The starting design was a 63-residue minibinder with two helices set against a bacterial metal-sulfur cluster assembly factor. All structures and binding outcomes here were computed, and none was measured.

Target sequence: MSREMQLTPKVLRESVEAALARVVDPCSIATGVPISLPEMGLVERIEIDEGAVAVTLRLTSPICLQVGNIVSAVEERIGSIEGVTSARCEVNPAGEWLPTMMSTTAREELRRRRNERNLAVAPAAGIAR

Starting design: SRENELLAMRLIKIHAADMIKKQMILERLKREGASDQAIQEWKDSMRDLHENFIKMIERILNQ

Modelled complex:
């Protein structure tokens, strides 16, 4: 029995969410840590109207030199989903990001990165004290 | 270079305004009774943002 429902609204939304999970956030707080847009709490809204998909993002900081690359990656991945007729991605400049929007995994990864930076710098500084 | 210095000055202004906004949000969270853990996570995130910004400015000024 074939699955004739693979392009239902629920399946399409799940495919969009999976595509977003494959886009890594290179922005200011997650720089150098492979944390996805949803795990960083950067996906503000997903709107799906038949095959038209519009994604709205927020950013952790207004200074992200990679915004164009992020938007392009989102549009490319979503546009490759079967059943999508248009894919648009934009950033809400008024979006308010809070650290509590991050997944537990993202917070743990950033904490680990923070600890690694502190160890790499603190031993040199600690020697002088 | 002069172009890199002007860019850095503009980015510093934007960053400072953002950090002030985020500090105001933190003060609101404290008044609303946020847990010590939530406050510490906010502070840690602000420090990460600032440290990464400084690295970006250093790269711009060293080009």
């Amino acid at each position: 029995m074939s699955r004739e429902m693979q392009l239902t609204p629920k399946v399409l939304r799940e495919s969009v969410e999976a595509a977003l999970a494959r886009v890594v956030d290179p922005c200011s707080i997650a720089t150098g840590v492979p944390i996805s847009l949803p795990e960083m709490g950067l996906v503000e809204r997903i709107e799906i109207d038949e095959g038209a998909v519009a994604v709205t993002l927020r950013l952790t900081s207004p200074i992200c030199l990679q915004v164009g690359n992020i938007v392009s990656a989102v549009e490319e991945r979503i546009g490759s989903i079967e059943g999508v007729t248009s894919a648009r991605c934009e950033v809400n400049p008024a979006g308010e990001w809070l650290p509590t929007m991050m997944s537990t995994t993202a917070r743990e990864e950033l904490r680990r990165r923070r600890n690694e930076r502190n160890l790499a710098v603190a031993p040199a500084a600690g020697i002088a004290r | 270079s002069r172009e890199n210095e002007l860019l850095a000055m503009r980015l510093i202004k934007i960053h400072a305004a953002d950090m002030i906004k985020k500090q105001m949000i933190l003060e609101r969270l404290k008044r609303e009774g946020a847990s010590d853990q939530a406050i510490q996570e906010w502070k840690d995130s602000m420090r990460d943002l600032h440290e990464n910004f400084i690295k970006m400015i250093e790269r711009i000024l060293n080009q």

On the binder's first helix, L11, I14 and D18 lay against the target loop carrying P62 and I63. Binder K22 hydrogen-bonded to the backbone of target T60, while binder I25 and R28 met target E96, the arginine through a salt bridge.

On the second helix, binder E41, D44, D48 and E51 paired with the target's helical arginines R107, R114 and R117. Binder W42 and S45 covered target W97 to P99, and binder L49 rested on target I29 and T60. Further along, binder N52 hydrogen-bonded to the backbone of target S28, and binder F53 and M56 joined the cluster around target I63.

Each variant was made from the best design at that point, called the parent. All changes were in the binder.

## Variant 1: positions 25, 48 and 49

Of the parent and the I25->V/D48->Q/L49->P variant, the better predicted binder was the parent, by a wide margin. The variant could not be placed reliably on the target. Proline at 49 probably disrupted the second helix, and glutamine at 48 lacked the charge that had paired with target R114 and R117. Either could have outweighed shortening the side chain beside target E96.

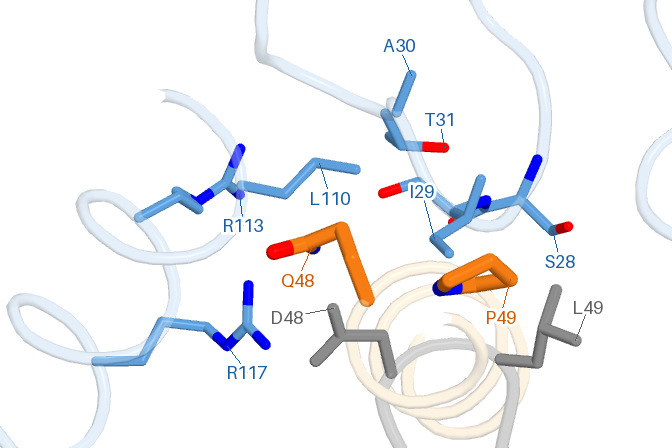
L49->P and D48->Q overlaid on the parent's pose near target I29, R113 and R117, with old side chains gray, new ones orange and target residues blue. Each close-up shows one of several predicted models, with close polar atoms joined by dashes; the description keeps to bonds found in a majority of the models.

## Variant 2: positions 15, 18 and 49

H15->F/D18->N/L49->E, when placed in the parent, shifted predicted binding unfavorably. Binder F15 rested on target I63, which histidine had only grazed, and binder N18 stayed on target P62. Binder E49 traded leucine's packing for a hydrogen bond to target S61. Elsewhere, the second helix lost contacts with target I29, P99 and R117, so the new interactions may have come at the expense of its overall fit.

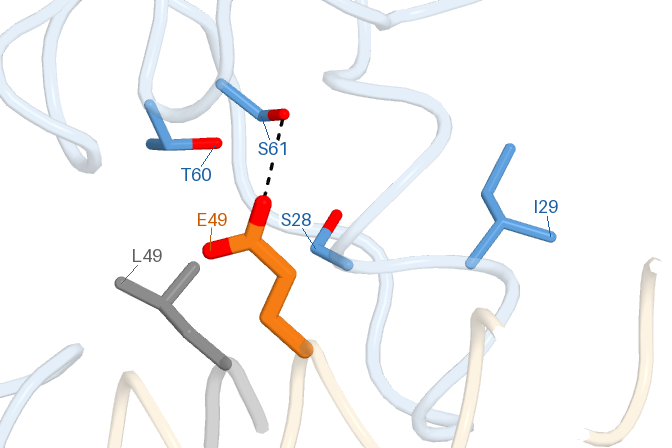
L49->E beside target S28, I29, T60 and S61.

## Variant 3: positions 28 and 49

The R28->Y/L49->D variant was predicted to bind far worse than the parent, and its position on the target was uncertain. Tyrosine could not reproduce the salt bridge from binder R28 to target E96. Aspartate, short and a poor helix former, put a charge where leucine had covered target I29 and T60. Both were plausible liabilities.

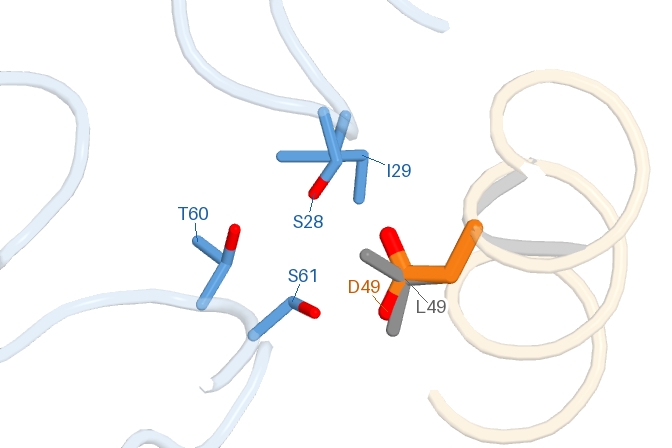
L49->D overlaid on the parent's pose, with target S28, I29, T60 and S61.

## Variant 4: positions 15, 22 and 48

Between the parent and H15->Q/K22->H/D48->M, the prediction strongly favored the parent. No dependable arrangement of the complex emerged. Binder H15 had contributed little contact, but histidine at 22 may have been too short to reach the backbone of target T60 as lysine had. Methionine at 48 also removed an acid from the target's arginine patch.

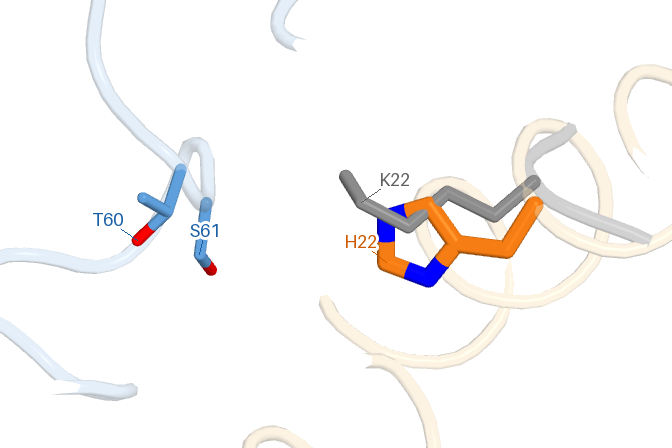
K22->H overlaid on the parent's pose, with target T60 and S61.

## Variant 5: positions 41 and 53

Placing E41->K/F53->V in the parent sharply reduced predicted binding and left the docking unresolved. Lysine put a positive charge where glutamate had paired with target R107, probably turning attraction into repulsion. Valine offered much less surface than phenylalanine for covering target I63.

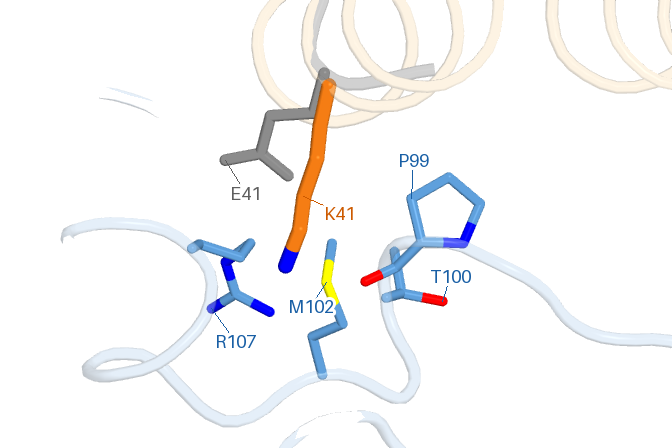
E41->K overlaid on the parent's pose, with target P99, T100, M102 and R107.

## Variant 6: position 38

The A38->I variant was a better predicted binder than the parent. Alanine, on the second helix, had made no lasting contact, whereas isoleucine reached target T100. The added nonpolar surface apparently extended the interface enough to outweigh a lost contact between binder S45 and target P99. This variant became the parent.

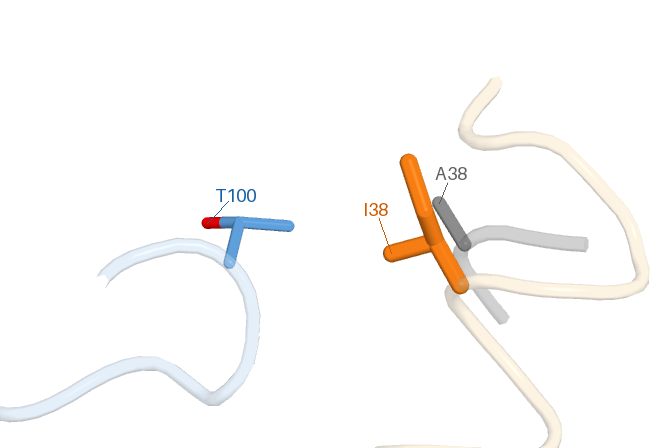
A38->I next to target T100.

## Variant 7: position 51

Of the parent and the E51->Y variant, neither was predicted to bind appreciably better. Glutamate had formed a salt bridge with target R117, and tyrosine lay against that arginine instead. Aromatic rings can associate well with arginine, so this may have been an even exchange. The parent kept E51.

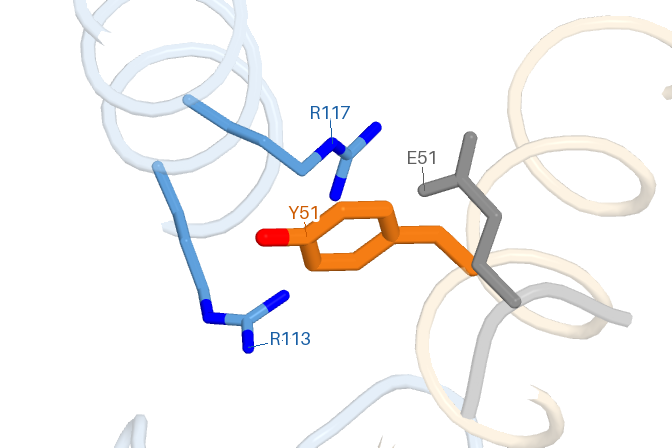
E51->Y with target R113 and R117.

## Variant 8: positions 38, 44 and 45

I38->Y/D44->Y/S45->V moved predicted binding in the unfavorable direction. Binder Y38 still touched target T100, and binder Y44 still touched target R114. Binder V45 kept serine's contact with target W97 and added P99. These contacts did not explain the decline, although losing a negative charge beside target R114 may have contributed.

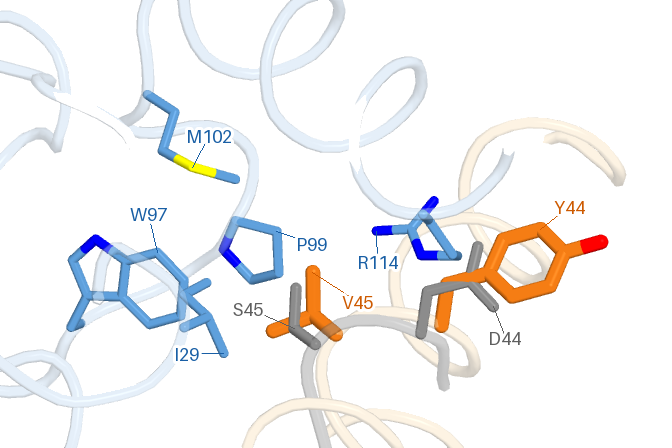
S45->V and D44->Y among target I29, W97, P99 and R114.

## Variant 9: positions 28 and 52

The R28->H/N52->K variant was expected to bind less well than the parent. Binder H28 gave up the salt bridge to target E96, though binder K21 took up that partner. Binder K52 touched target C27, S28 and T31, hydrogen-bonding to T31 and the P26 backbone instead of the S28 backbone. Meanwhile binder I25, I38 and W42 lost packing on target E96, T100 and W97, suggesting that the local gains came with a poorer fit elsewhere.

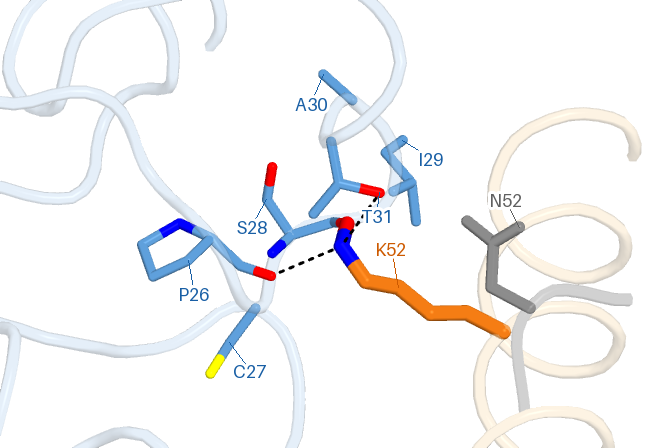
N52->K along the target stretch from P26 to T31.

## Variant 10: positions 11, 41 and 53

Set against L11->Q/E41->D/F53->Y, the parent was much the better predicted binder. Binder Q11 and Y53 both stayed on target I63, but brought polar groups to a hydrophobic patch, a likely cost. The shorter binder D41 paired with target R111 as well as R107 while losing touch with P99. Packing on target E96 and W97 also thinned.

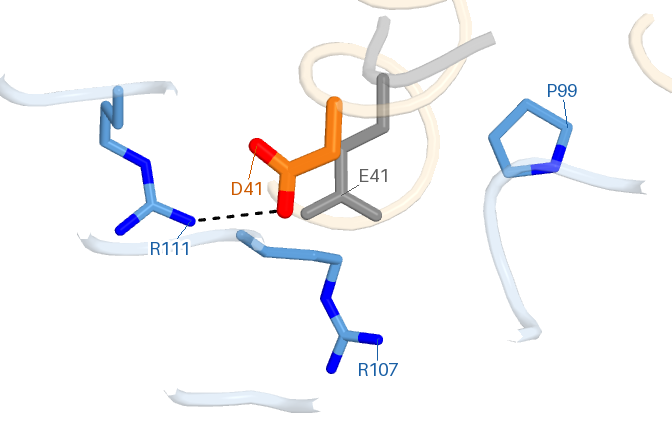
E41->D with target P99, R107 and R111.

## Variant 11: positions 11 and 48

Introducing L11->M/D48->N caused a large fall in predicted binding. Methionine maintained the contact with target I63. In this parent, binder D48 had formed salt bridges with target R113, R114 and R117, whereas asparagine merely brushed target S28 and I29. The bridges from binder R28 and E51 disappeared too. Since asparagine is close to aspartate in shape, the missing charge was the likeliest cause, though it was not tested alone.

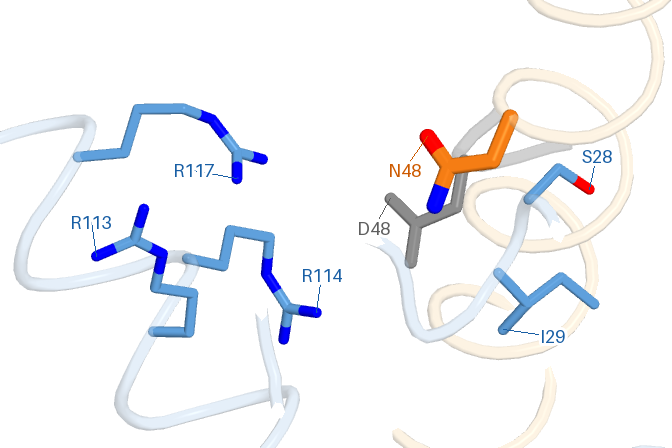
D48->N with target S28, I29, R113, R114 and R117.

## Variant 12: positions 11 and 49

The L11->F/L49->K variant was a far weaker predicted binder than the parent. Binder F11 reached target L65 as well as I63, but binder M56 lost L65, so the ring may simply have displaced a neighbor. Leucine at 49 had touched target I29 and S61 in this parent, and lysine kept only S61. Its positive charge may also have been hard to accommodate between those loops.

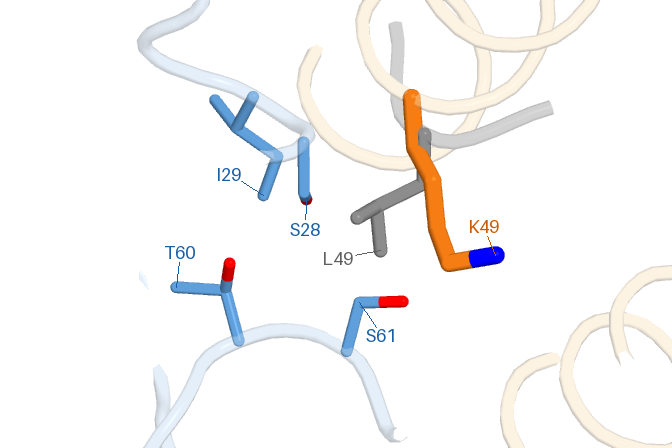
L49->K near target S28, I29, T60 and S61.

## Variant 13: positions 41 and 49

Of the parent and E41->A/L49->R, the parent was expected to bind much better. The variant had no trustworthy placement. Alanine could supply neither the salt bridge to target R107 nor glutamate's reach to target P99. Arginine put a bulky cation where leucine had met target I29 and S61, and both changes made the binder less complementary in charge to an arginine-rich site.

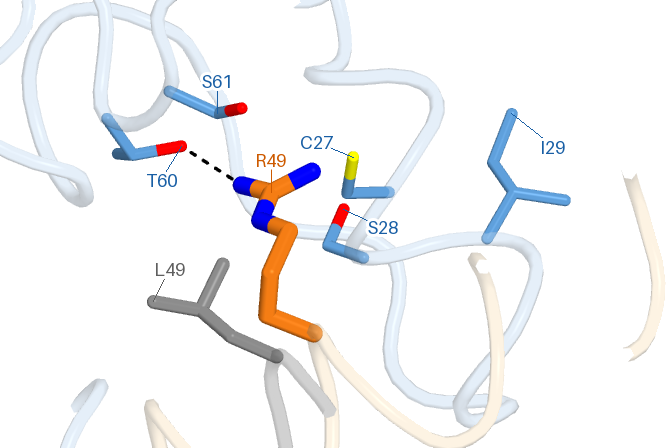
L49->R with target C27, S28, I29, T60 and S61.

## Variant 14: position 52

N52->Q, on its own, lowered predicted binding. Glutamine still touched target S28 but no longer hydrogen-bonded to its backbone. The two side chains carry the same amide, so the extra methylene probably moved that group out of position.

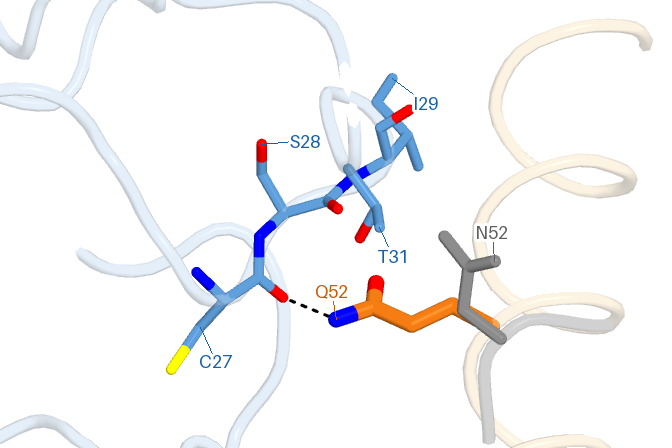
N52->Q beside target C27, S28, I29 and T31.

## Variant 15: positions 48, 49 and 51

The D48->Q/L49->V/E51->F variant was a poorer predicted binder than the parent. Binder Q48 and V49 both settled on target I29, and binder F51 found no regular partner. The salt bridges from 48 and 51 to the target's arginines were gone. New contacts from binder S45 to target I29 and binder N52 to target T31 apparently did not compensate.

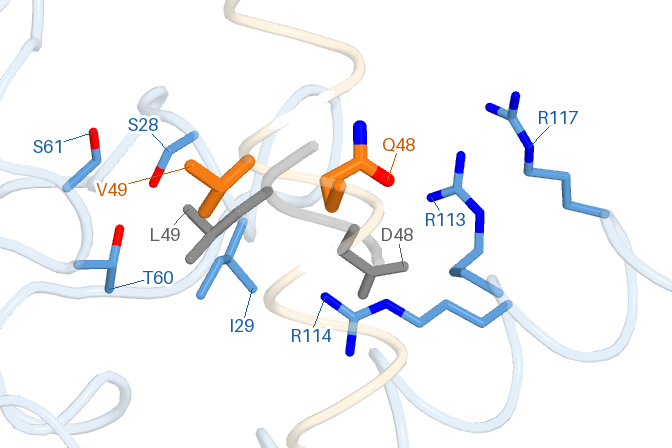
D48->Q and L49->V with target I29, S61, R113, R114 and R117.

## Variant 16: positions 37, 38 and 44

Between the parent and Q37->E/I38->L/D44->Q, the parent was again the better predicted binder. Glutamine at 37 had only skimmed target R107, and glutamate did not engage it. Binder L38 and Q44 preserved the packing on target T100 and R114. The contacts left the result unexplained, though this was another setback in which position 44 lost its charge.

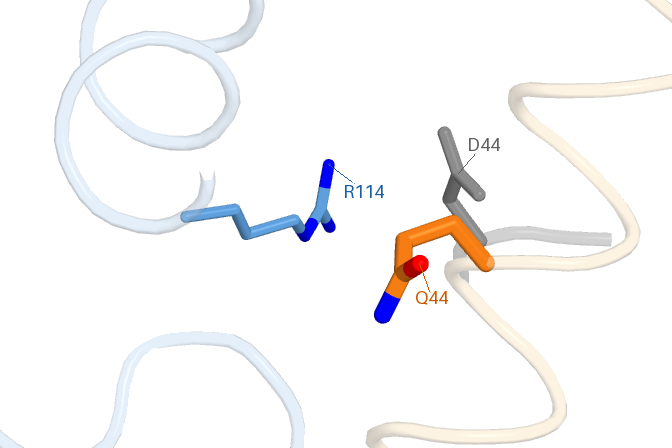
D44->Q beside target R114.

## Variant 17: positions 42 and 49

W42->Q/L49->E, when placed in the parent, shifted predicted binding favorably. Tryptophan had covered target W97, L98 and P99, while glutamine made only glancing contact, and binder I25 now reached target L98. Binder E49 gave up target I29 but hydrogen-bonded to target S61 and packed against it. Binder E51 lost its salt bridge, and binder N52 its backbone hydrogen bond.

The new bond to target S61 may have helped, but it had also formed in variant 2, which fell behind its parent. The benefit therefore could not be assigned to either change alone. Both were carried into the new parent.

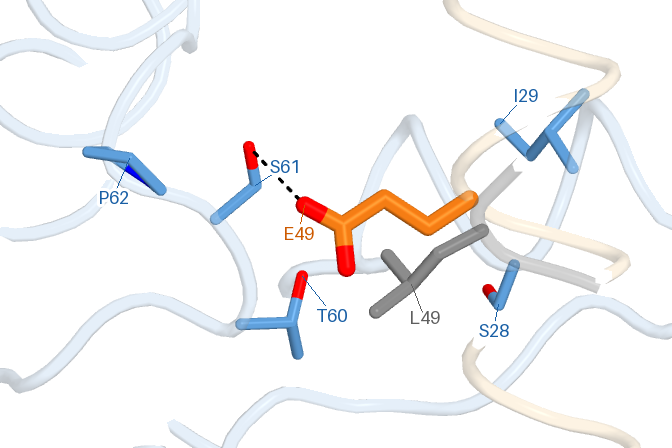
L49->E with target S28, I29, T60, S61 and P62.

## Variant 18: position 41

The E41->F variant was predicted to bind worse than the parent. Phenylalanine packed broadly against target P99, M102, R107, L110 and R111, and neighboring binder residues gained contacts too. However, the salt bridge to target R107 was lost, as was the packing of binder E49 on target S61. Charge pairing seemed to be worth more here than additional nonpolar contact.

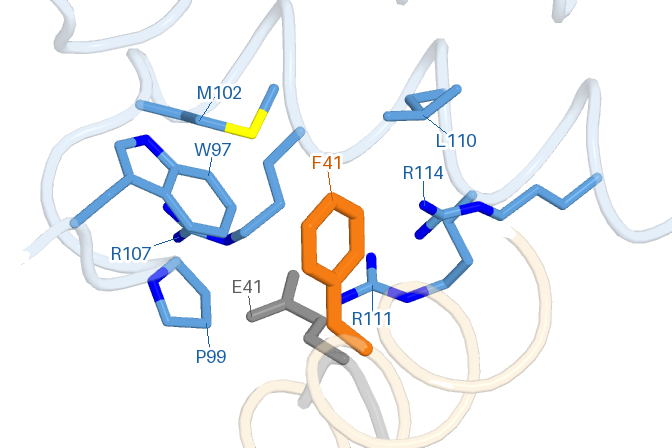
E41->F among target P99, M102, R107, L110 and R111.

## Variant 19: positions 24, 45 and 47

Of the parent and the M24->K/S45->V/R47->K variant, the better predicted binder was the variant, and its changes were kept. Binder positions 24 and 47 had no sustained target contact before or after. Serine at 45 had touched only target W97, whereas valine also reached I29 and P99. Binder E41 regained target P99, binder D48 met target I29, and binder N52 recovered its backbone hydrogen bond, while binder I25 left target L98.

Valine filling a nonpolar gap was the most direct explanation. It was never tested alone, however, and had not rescued variant 8.

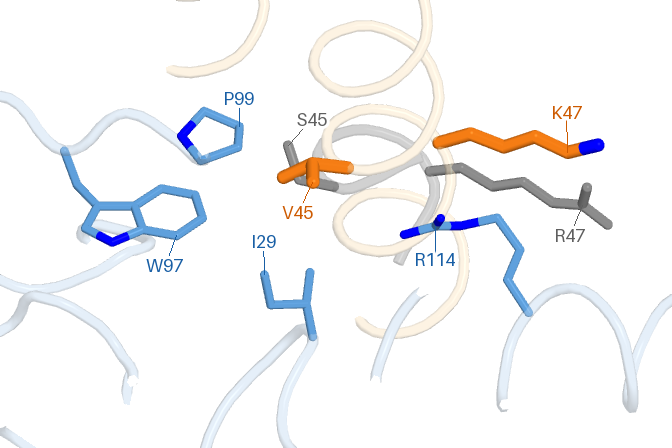
S45->V and R47->K, shown with target I29, W97, P99 and R114.

## The resulting design and the target's preferences

Variant 19 was the best design overall, carrying M24->K/A38->I/W42->Q/S45->V/R47->K/L49->E. It had a confidently modelled interface and was predicted to bind far better than the starting design.

Its sequence: SRENELLAMRLIKIHAADMIKKQKILERLKREGASDQIIQEQKDVMKDEHENFIKMIERILNQ

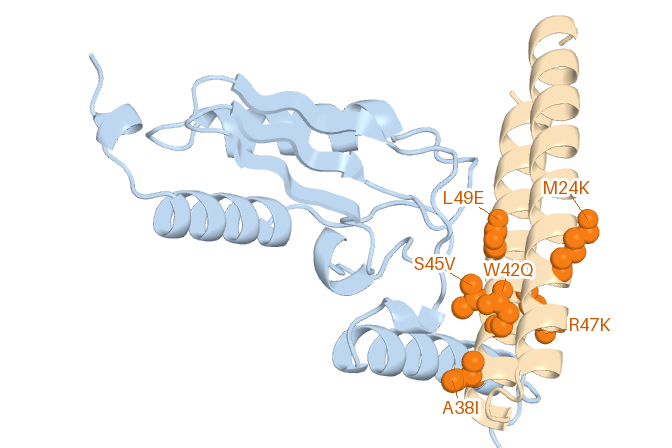
The whole final complex, with the target pale blue, the binder pale orange and side chains that differ from the start as orange spheres.

The predictions favored acids facing the target's arginines: binder E41 at target R107 and R111, and binder D44 and D48 at target R114, with D48 also reaching R117. Every variant that replaced one of these fell behind, though only E41->F isolated the effect. Binder position 51 was more forgiving and accepted tyrosine.

Nonpolar contact was favored from binder L11, I14, F53 and M56 around target P62, I63 and L65. Isoleucine at binder 38, against target T100, was the only improvement traced to a single change. Valine at binder 45 appeared to suit the space between target I29, W97 and P99.

Among polar contacts, the predictions favored asparagine over glutamine at binder 52, facing the target S28 backbone. The best design also retained binder K22 at the target T60 backbone and binder R28 at target E96, on evidence from combined changes only. Binder 49 could be leucine or, alongside Q42, a glutamate bonded to target S61.

The predictions argued against neutralizing or reversing the acids at binder 41, 44 and 48, and against polar groups near target I63. Proline, aspartate, lysine and arginine at binder 49 each appeared only in variants with large predicted losses. Extra packing was not favored when it cost a well-placed charge.